# An antibody Fv against acyl carrier protein

The target was acyl carrier protein, a small acidic protein that holds growing acyl chains during fatty acid synthesis. The site combined part of its first helix, the loop following that helix, and an acidic stretch further along the chain.

Target sequence: MFDKIAEIIASQLRADQADITEDTNVMEDLGADSLDVVEILMAIEENFGVSVSDDEIPNLKTVRDIVEYVESNM

Starting Fv: VH: QVKLQQSGAEFVKAGASVKLSCKTSGYTFTDLVIHWVKQSPGQGLEWIGEIKAKNDRKNYNQKFKGKATLTVDKSSSTAYMHLNSLTSEDSAVYYCTSQKRGISSWGQGTTVTVSS VL: DIELTQSPLSLPVSLGDQASISCTSSQSLLDEYVPTRLHWYLQKPGQSPKLLIYTVSNRFSGVPDRFSGSGSGTDFTLKISRVEAADLGIYFCSQSYGTTDTFGGGTKLEIK

Folding the sequences together gives this model.
């Protein structure tokens, strides 16, 4: 699951997937803004069928946070 | 509506450096990605690189690494491109542009003329 | 490095003609998770480039529906169903796959 989420993030943010780790902060390390995060989560929903409620979005800061959320809600 | 206003024409000698500016307005600067593009009469358009205004993250065309340096100044909402060690091959029109979230805006271009 | 090759380099037309411009990528632009990032621009004489089509087939705001884009993988096409005087200029394809962008060499649409 990590590799698939990292691929989506790298593609959306024009980052090198090899530089992405579980501790990578999407906004601070990769320069995403709030709309970039929404677009990443929309791509996750399209590919894995997992939606993220507006209440949960602020809690998803690292790649690990996103992977754990997706795996828990599959 | 993003507006990009570029600095005026530059007439410089070979070996010198130049710093081009791209002032933005009409949008939150820290949400922008600023691209720089070179246009030579015989070579069409070349992408030089991009810079994220939020955190200074950069991507460069390998051809322009060492030639171009991209920076931003958040306090003035301005992006800069520094070109070093100019030669006649650097004579071109240089554009800044921002392409994000249905935004497509180009500056008016800055002509750089390098004399030998 | 992803190279984009445009064909033809010059396309002479009469007003009202259909025009077709090809853009071929040196490698596939398919991405498993995001739309294909192949775009088209028009640069009229004395002007900056303007976006026409983004992600293969989506017209940018204000672009007439006589412009259409198609293709996938490595082969892409821009079509103009009825050329008007305002359409004359140089057309560029571009790609923003990965971390770097490239442009095609350009196609000049001009009157016969």
């Amino acid at each position: 699951m990590f590799d698939k989420i990292a691929e989506i993030i790298a593609s959306q943010l024009r980052a090198d997937q090899a530089d992405i780790t579980e501790d990578t902060n999407v906004m601070e390390d990769l320069g995403a803004d709030s709309l970039d995060v929404v677009e990443i989560l929309m791509a996750i929903e399209e590919n894995f069928g997992v939606s993220v409620s507006d209440d949960e979005i602020p809690n998803l800061k690292t790649v690990r946070d996103i992977v754990e959320y997706v795996e828990s809600n599959m | 509506q993003v507006k990009l206003q570029q600095s005026g024409a530059e007439f410089v000698k070979a070996g010198a450096s130049v710093k081009l500016s791209c002032k933005t307005s009409g949008y939150t600067f820290t949400d922008l990605v600023i691209h720089w593009v070179k246009q030579s009469p015989g070579q069409g358009l070349e992408w030089i690189g991009e810079i994220k205004a939020k955190n200074d993250r950069k991507n460069y065309n390998q051809k322009f690494k060492g030639k171009a340096t991209l920076t931003v100044d958040k306090s003035s909402s301005t992006a800069y491109m520094h070109l070093n060690s100019l030669t006649s091959e650097d004579s071109a029109v240089y554009y800044c542009t921002s392409q994000k979230r249905g935004i497509s805006s180009w500056g008016q271009g800055t002509t750089v003329t390098v004399s030998s | 490095d992803i190279e984009l090759t445009q064909s033809p380099l010059s396309l002479p037309v009469s007003l009202g003609d259909q025009a077709s411009i090809s853009c071929t990528s040196s490698q596939s632009l398919l991405d498993e998770y995001v739309p294909t990032r192949l775009h088209w621009y028009l640069q009229k004489p004395g002007q900056s480039p303007k976006l026409l089509i983004y992600t293969v087939s989506n017209r940018f705001s204000g672009v007439p529906d006589r412009f259409s884009g198609s293709g996938s993988g490595t082969d892409f096409t821009l079509k103009i169903s009825r050329v008007e005087a305002a359409d004359l200029g140089i057309y560029f394809c571009s790609q923003s796959y990965g971390t770097t962008d490239t442009f095609g060499g350009g196609t000049k649409l001009e009157i016969k």

All structures and binding effects described here were computed rather than measured. Numbering is sequential along each chain and follows no antibody scheme, and binder residues are marked heavy or light.

In the starting model, target Arg14 formed salt bridges with heavy Glu50 and light Asp101, along with hydrogen bonds to the backbone of light CDR3. Light Tyr33 and Val34 lay against the first helix, while heavy CDR2 met the backbone of target Leu13 and Leu30. Heavy Lys100 and Arg101 paired with target Asp33 and Asp36 in the acidic stretch.

## The loops around target Arg14

Given heavy N55D and light T100I, predicted binding dropped sharply from that of the starting design. Heavy Asn55 had only grazed target Glu28 through Gly31, and light Thr100 had just brushed target Arg14. The variant had no reliable modelled pose. A new carboxylate beside target Glu28 and Asp29 may have been repelled, although the isoleucine could also have disturbed light CDR3.

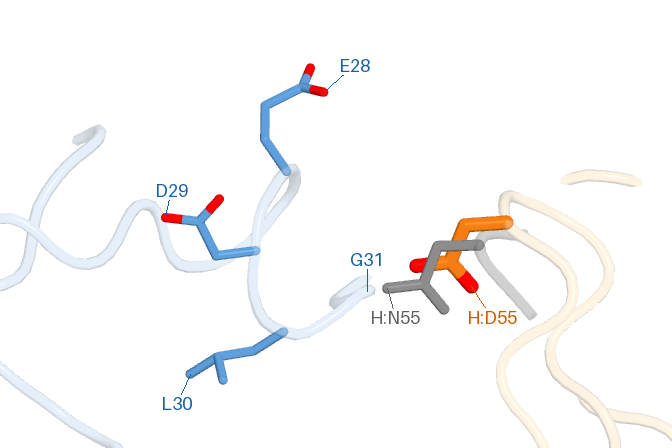
Heavy N55D near target Glu28, Asp29, Leu30 and Gly31, with the old side chain gray, the new one orange and target residues blue. Dashes in these pictures mark polar contacts in a single prediction; some don't hold up in repeat predictions, and the text doesn't count them.

Predicted binding by the variant carrying light T99N and D101N trailed far behind that of the starting design. Light Thr99 had rested against target Ala15 and hydrogen-bonded to target Arg14 through its backbone, while light Asp101 had formed a salt bridge with the same arginine. The new contacts could not be established. The pair of asparagines may have reshaped the loop around that arginine, but neither swap, nor the lost charge, could be singled out.

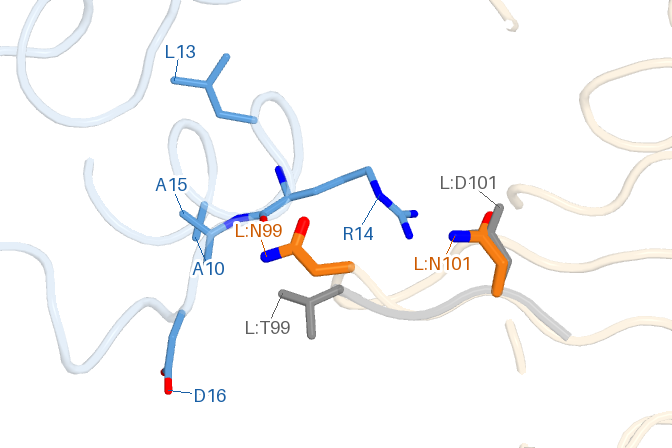
Light T99N and D101N beside target Leu13, Arg14, Ala15 and Asp16.

Computed affinity following heavy K52E and light T99I turned out much lower than at the start. Heavy Lys52 had donated hydrogen bonds to the backbone of target Leu13 and Leu30. Glutamate would point a negative charge at those carbonyl oxygens, a plausibly poor match, and isoleucine would add bulk beside target Ala15. Both explanations remained tentative because the complex could not be modelled with confidence.

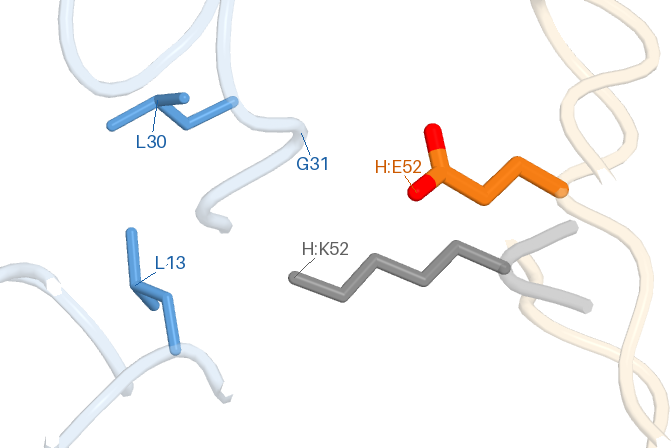
Heavy K52E with target Leu13, Leu30 and Gly31.

With light E32Q and S96K in place, modelled binding was far weaker than for the starting design. Light Glu32 had sat near the like charge of target Glu7, so neutralizing it looked chemically mild. Light Ser96 had bonded to target Arg14 through its backbone, and a long, positive lysine there could have crowded or repelled the arginine. That made S96K the likelier cause, though it was not tested alone and no dependable pose emerged.

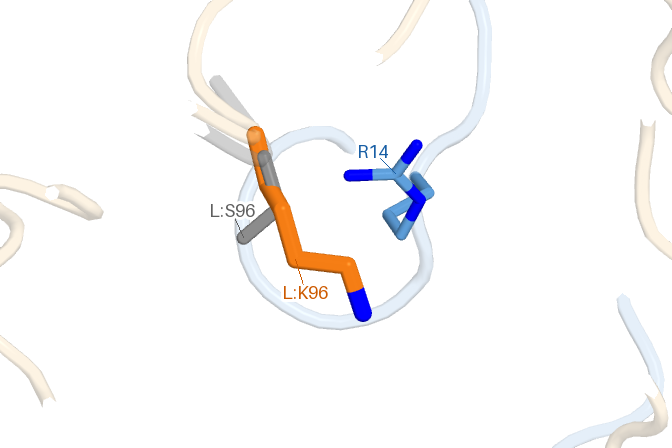
Light S96K next to target Arg14.

## The helical flanks and light CDR3

Heavy R101F with light Y33N was a large predicted loss for binding. Heavy Arg101 had formed salt bridges with target Asp33 and Asp36 and leaned on target Leu35, while light Tyr33 had covered target Glu7, Ile8 and Asn47. Phenylalanine offers the aspartates no hydrogen bond, and asparagine covers much less helix than a ring does. Either flank may have suffered, but the variant's placement was too uncertain to show which.

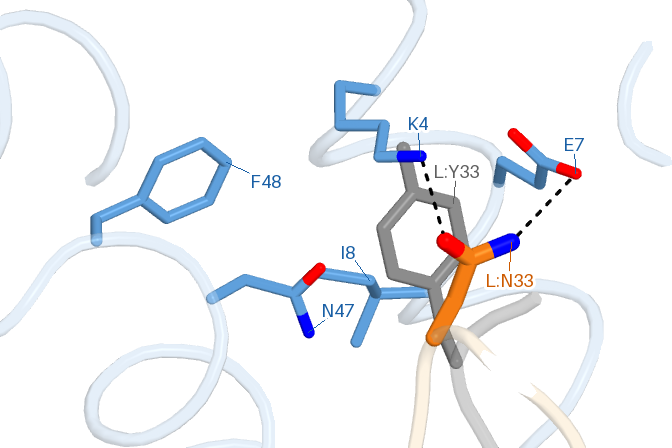
Light Y33N among target Lys4, Glu7, Ile8, Asn47 and Phe48.

The heavy R101G variant's predicted affinity decreased, leaving the starting design as the best so far. Glycine removed the whole side chain that had reached target Asp33, Leu35 and Asp36, and no trustworthy pose was found. This single swap suggested that the position benefited from a side chain able to engage the acidic patch, although extra flexibility in heavy CDR3 may also have mattered.

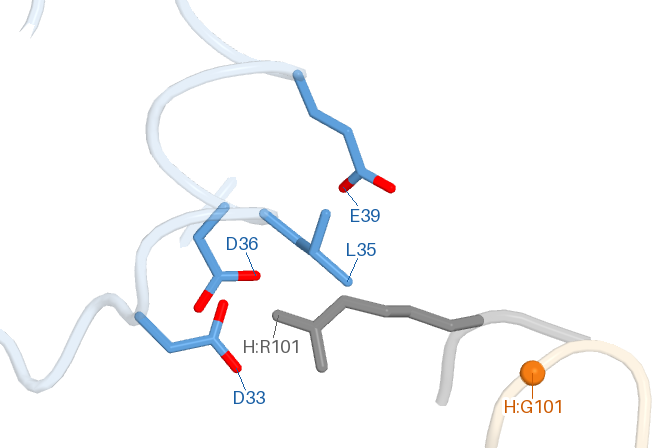
Heavy R101G facing target Asp33, Leu35, Asp36 and Glu39.

Given light S96G, predicted binding to the target rose. Light Gly96 kept the backbone hydrogen bond that serine had made to target Arg14. Nearby, light Arg37 gained a hydrogen bond to the backbone of target Gln12 and came to rest against target Arg14. Removing the serine side chain probably gave these residues room or freedom to settle closer together. The variant became the best design so far, and S96G was carried forward.

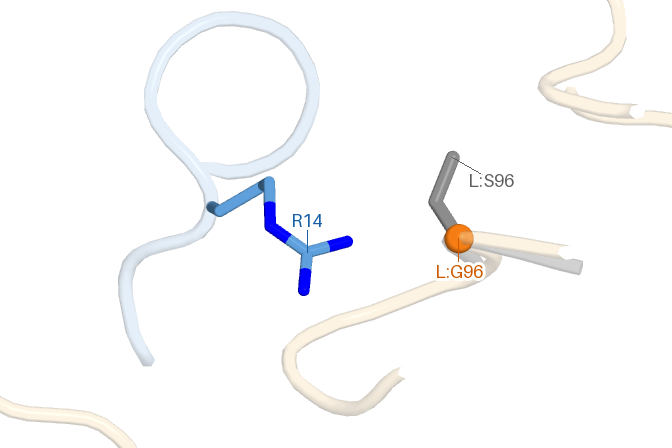
Light S96G next to target Arg14.

Modelled binding by the variant with light Y33L and T99S fell well short of that of the S96G design. Light Tyr33 had lain across target Glu7, Ile8 and Asn47, and light Thr99 had touched target Arg14 and Ala15 while bonding to the arginine through its backbone. Leucine lacks the flat ring and serine lacks threonine's methyl group, so both swaps may have thinned the packing. No reliable structure was available to check this, and neither was kept.

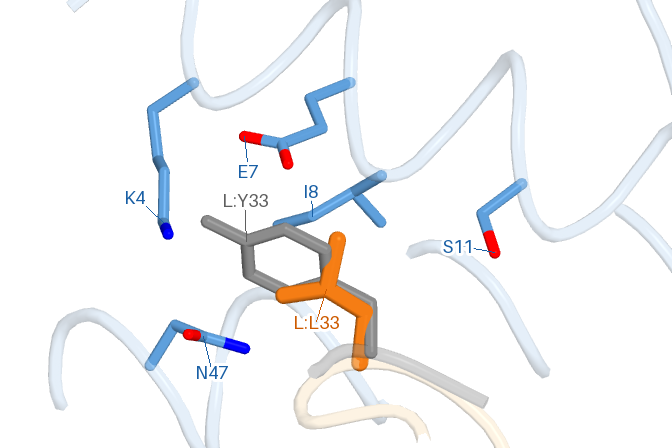
Light Y33L with target Lys4, Glu7, Ile8, Ser11 and Asn47.

## Heavy CDR2 and the target backbone

Predicted affinity following heavy K52Y and light D101S turned out higher than for the S96G design. Heavy Tyr52 kept the hydrogen bond to the backbone of target Leu13 and the contact with target Gly31, but gave up lysine's bond to target Leu30. Light Ser101 held target Arg14 with a hydrogen bond in place of the salt bridge.

Elsewhere, heavy Arg57 gained hydrogen bonds to the backbone of target Leu13 and Arg14 and a contact with target Ala15, while light Thr99 lost its backbone bond to target Arg14. The closer engagement of heavy Arg57 may have outweighed the losses, though the benefit could not be assigned to either swap alone. Both joined S96G in the best design so far.

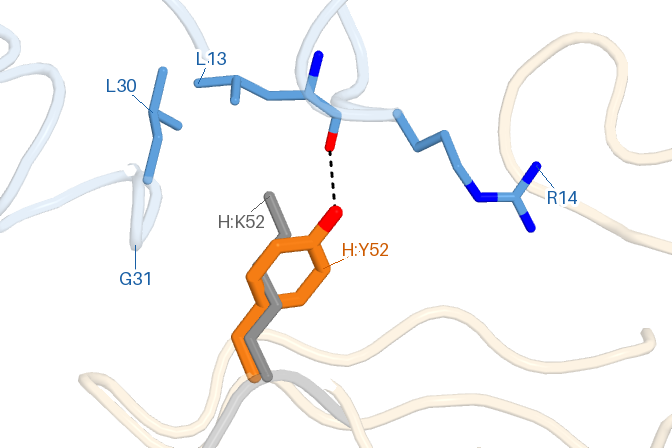
Heavy K52Y beside target Leu13, Arg14, Leu30 and Gly31.

With heavy R57W and light S101Q in place, computed binding was much weaker than for the best design so far. Heavy Arg57 had bonded to the backbone of target Leu13, Arg14 and Leu30, a network that tryptophan's lone donor was unlikely to reproduce. Glutamine may also have been too long to replace light Ser101 against target Arg14. The model gave no clear arrangement for this variant.

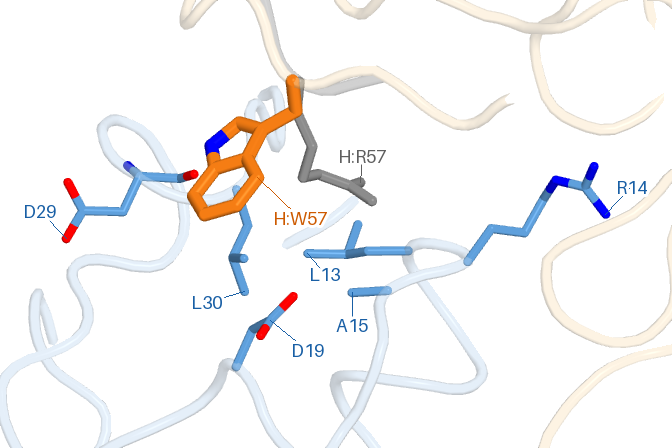
Heavy R57W near target Leu13, Arg14, Ala15, Asp19, Asp29 and Leu30.

Heavy R57Y together with heavy R101N was a substantial loss for predicted binding. Heavy Arg57 had gripped the target backbone, and heavy Arg101 had by now paired with target Glu39 as well as Asp33 and Asp36. Tyrosine donates fewer hydrogen bonds than arginine, and asparagine may have been too short to reach the acidic patch. With two swaps and an unresolved pose, their shares of the loss were unknown.

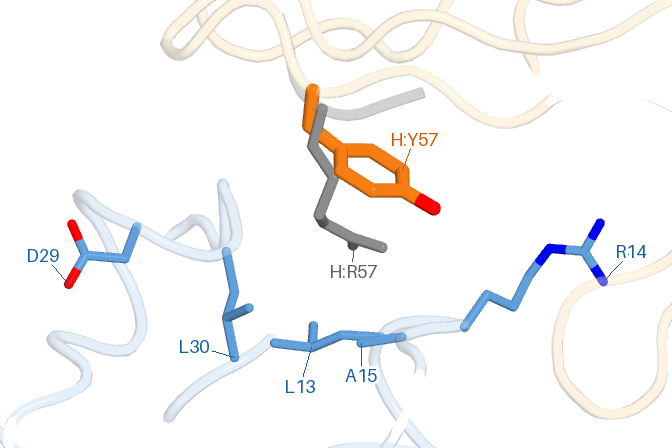
Heavy R57Y near target Leu13, Arg14, Ala15, Asp29 and Leu30.

## Light CDR1 and the first helix

The light Y33F variant's predicted affinity was maintained. Light Tyr33 had hydrogen-bonded to target Glu7 and, through its backbone, to target Gln12. Phenylalanine lost those bonds but stayed against target Glu7, Ile8, Ser11 and Asn47 and also touched target Lys4. The ring therefore seemed to matter more than the hydroxyl. Without a clear gain, tyrosine was retained.

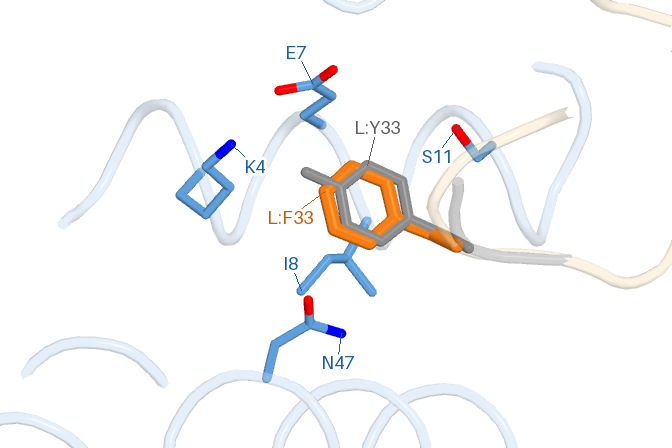
Light Y33F against target Lys4, Glu7, Ile8, Ser11 and Asn47.

Given light V34H, modelled binding stayed roughly level. Valine had touched target Ser11 and Gln12, whereas histidine touched only the glutamine. Light Tyr33 also lost its hydrogen bond to target Glu7, and light Thr99 its packing against target Arg14. These contacts apparently contributed little, or were offset in some way the structure did not reveal. The swap was not carried forward.

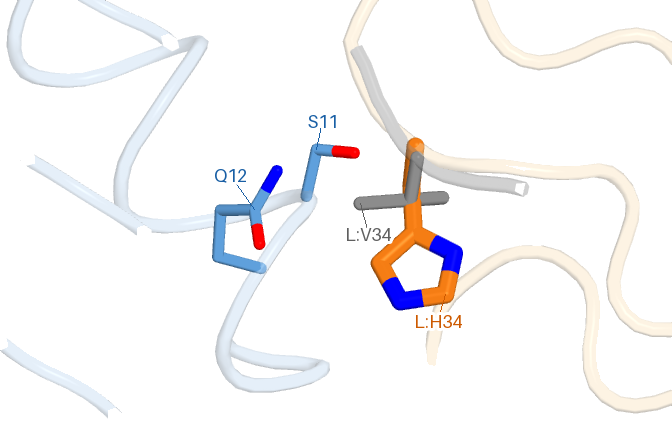
Light V34H beside target Ser11 and Gln12.

## Heavy CDR3 and the aromatic positions

Predicted binding by the variant with heavy D56G and R101H surpassed that of the best design so far. Heavy Arg101 had formed salt bridges with target Asp33, Asp36 and Glu39. Histidine instead hydrogen-bonded to the two aspartates, kept the contact with target Leu35 and added packing against target Asp36, so salt bridges from this position appeared dispensable.

Heavy position 56 made no lasting target contact as either aspartate or glycine. That swap might still have helped by relaxing heavy CDR2 or by removing a negative charge near an acidic target. The two effects were not separated, and both swaps were carried forward.

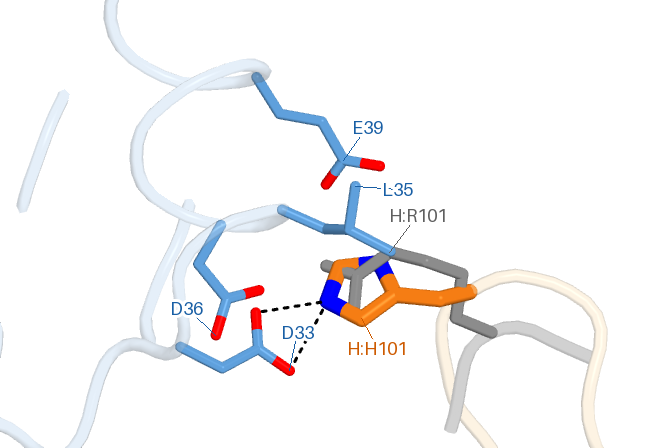
Heavy R101H facing target Asp33, Leu35, Asp36 and Glu39.

Computed affinity following light Y97F turned out essentially unchanged. Both tyrosine and phenylalanine only skimmed target Arg14, which suggested that the hydroxyl had little role at the interface. The best design so far kept its tyrosine.

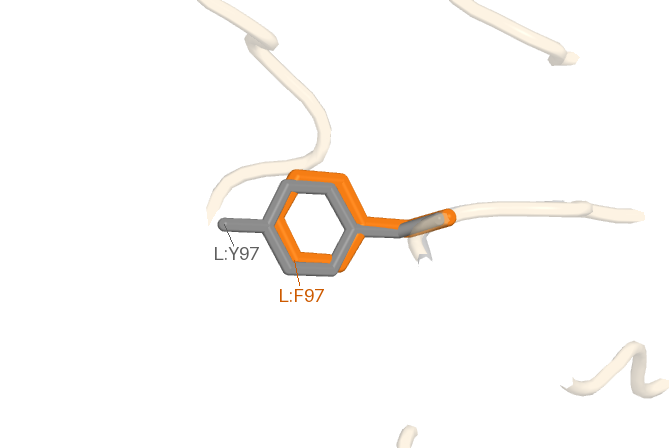
Light Y97F, with no target residue near enough to be drawn.

With light Y33F in place, this time on the design carrying heavy D56G and R101H, predicted binding was about the same as without it. Tyrosine's hydrogen bonds to target Lys4 and Glu7 disappeared, but phenylalanine lay against both residues and against target Ile8, Ser11 and Asn47. This again pointed to aromatic packing as the main contribution, and tyrosine stayed.

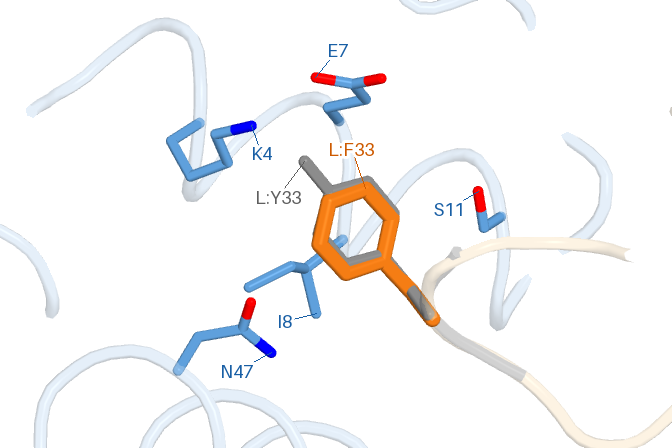
Light Y33F with target Lys4, Glu7, Ile8, Ser11 and Asn47.

Heavy Y52F was predicted to be binding-neutral. Phenylalanine lost the hydrogen bond to the backbone of target Leu13 while remaining against target Gly31. That bond probably added little net stability, as can happen when a polar group must shed water to form it. The swap was not adopted.

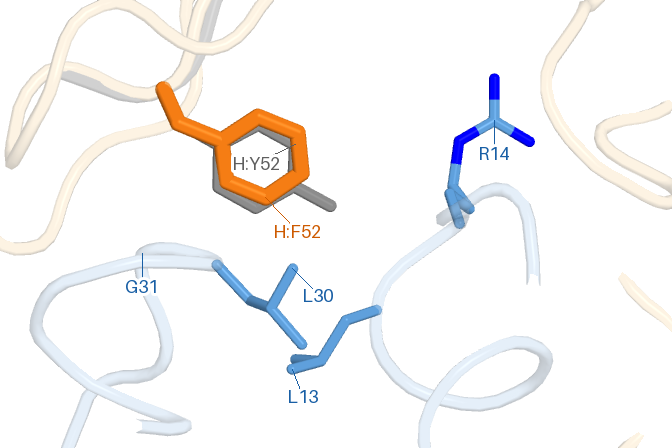
Heavy Y52F beside target Leu13, Arg14, Leu30 and Gly31.

For the variant combining heavy H101F and light S101F, predicted affinity decreased steeply. Heavy His101 had hydrogen-bonded to target Asp33 and Asp36, and light Ser101 to target Arg14. Phenylalanine side chains could supply none of these bonds, and the one in the light chain may have crowded the arginine. No credible pose was obtained to distinguish the two effects, and both swaps were dropped.

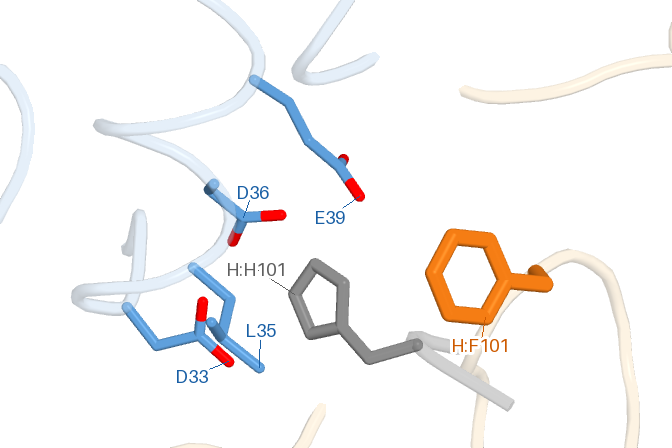
Heavy H101F facing target Asp33, Leu35, Asp36 and Glu39.

## The whole interface

The best design overall carried heavy K52Y, D56G and R101H with light S96G and D101S. It was predicted to bind far better than the starting Fv, and its interface was modelled with confidence.

Final Fv: VH: QVKLQQSGAEFVKAGASVKLSCKTSGYTFTDLVIHWVKQSPGQGLEWIGEIYAKNGRKNYNQKFKGKATLTVDKSSSTAYMHLNSLTSEDSAVYYCTSQKHGISSWGQGTTVTVSS VL: DIELTQSPLSLPVSLGDQASISCTSSQSLLDEYVPTRLHWYLQKPGQSPKLLIYTVSNRFSGVPDRFSGSGSGTDFTLKISRVEAADLGIYFCSQGYGTTSTFGGGTKLEIK

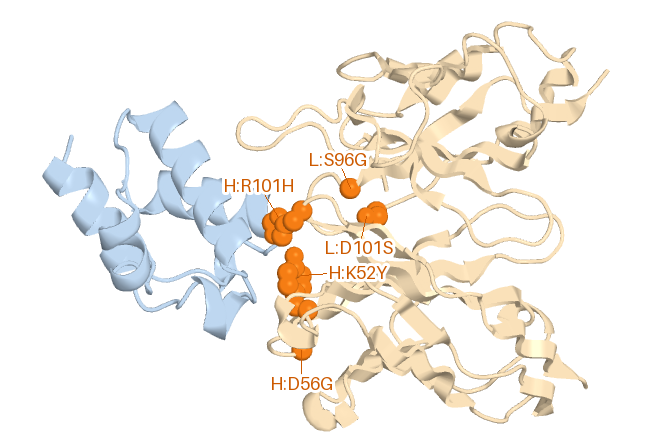
The final complex, with the target pale blue, the binder pale orange and side chains that differ from the start shown as orange spheres.

The predictions favored a roomy, polar pocket for target Arg14, with a salt bridge from heavy Glu50 and hydrogen bonds from the light CDR3 backbone. Small residues suited it, namely glycine at light 96 and, as part of a paired swap, serine at light 101. Beside the pocket, they favored arginine at heavy 57 to bond with exposed target backbone, and accepted either tyrosine or phenylalanine at heavy 52 against target Gly31.

On the first helix, the models preferred an aromatic ring at light 33, with or without its hydroxyl. At target Asp33 and Asp36, the favored arrangement kept heavy Lys100, which was never varied, next to a heavy 101 side chain able both to donate hydrogen bonds and to pack, such as histidine or arginine.

The predictions argued most directly against glycine at heavy 101. The other warnings came from paired swaps and were less certain: acidic residues at heavy 52 or 55, aromatics at heavy 57, phenylalanine or asparagine at heavy 101, long or bulky side chains at light 96 or 101, replacement of light Thr99, and loss of the ring at light 33.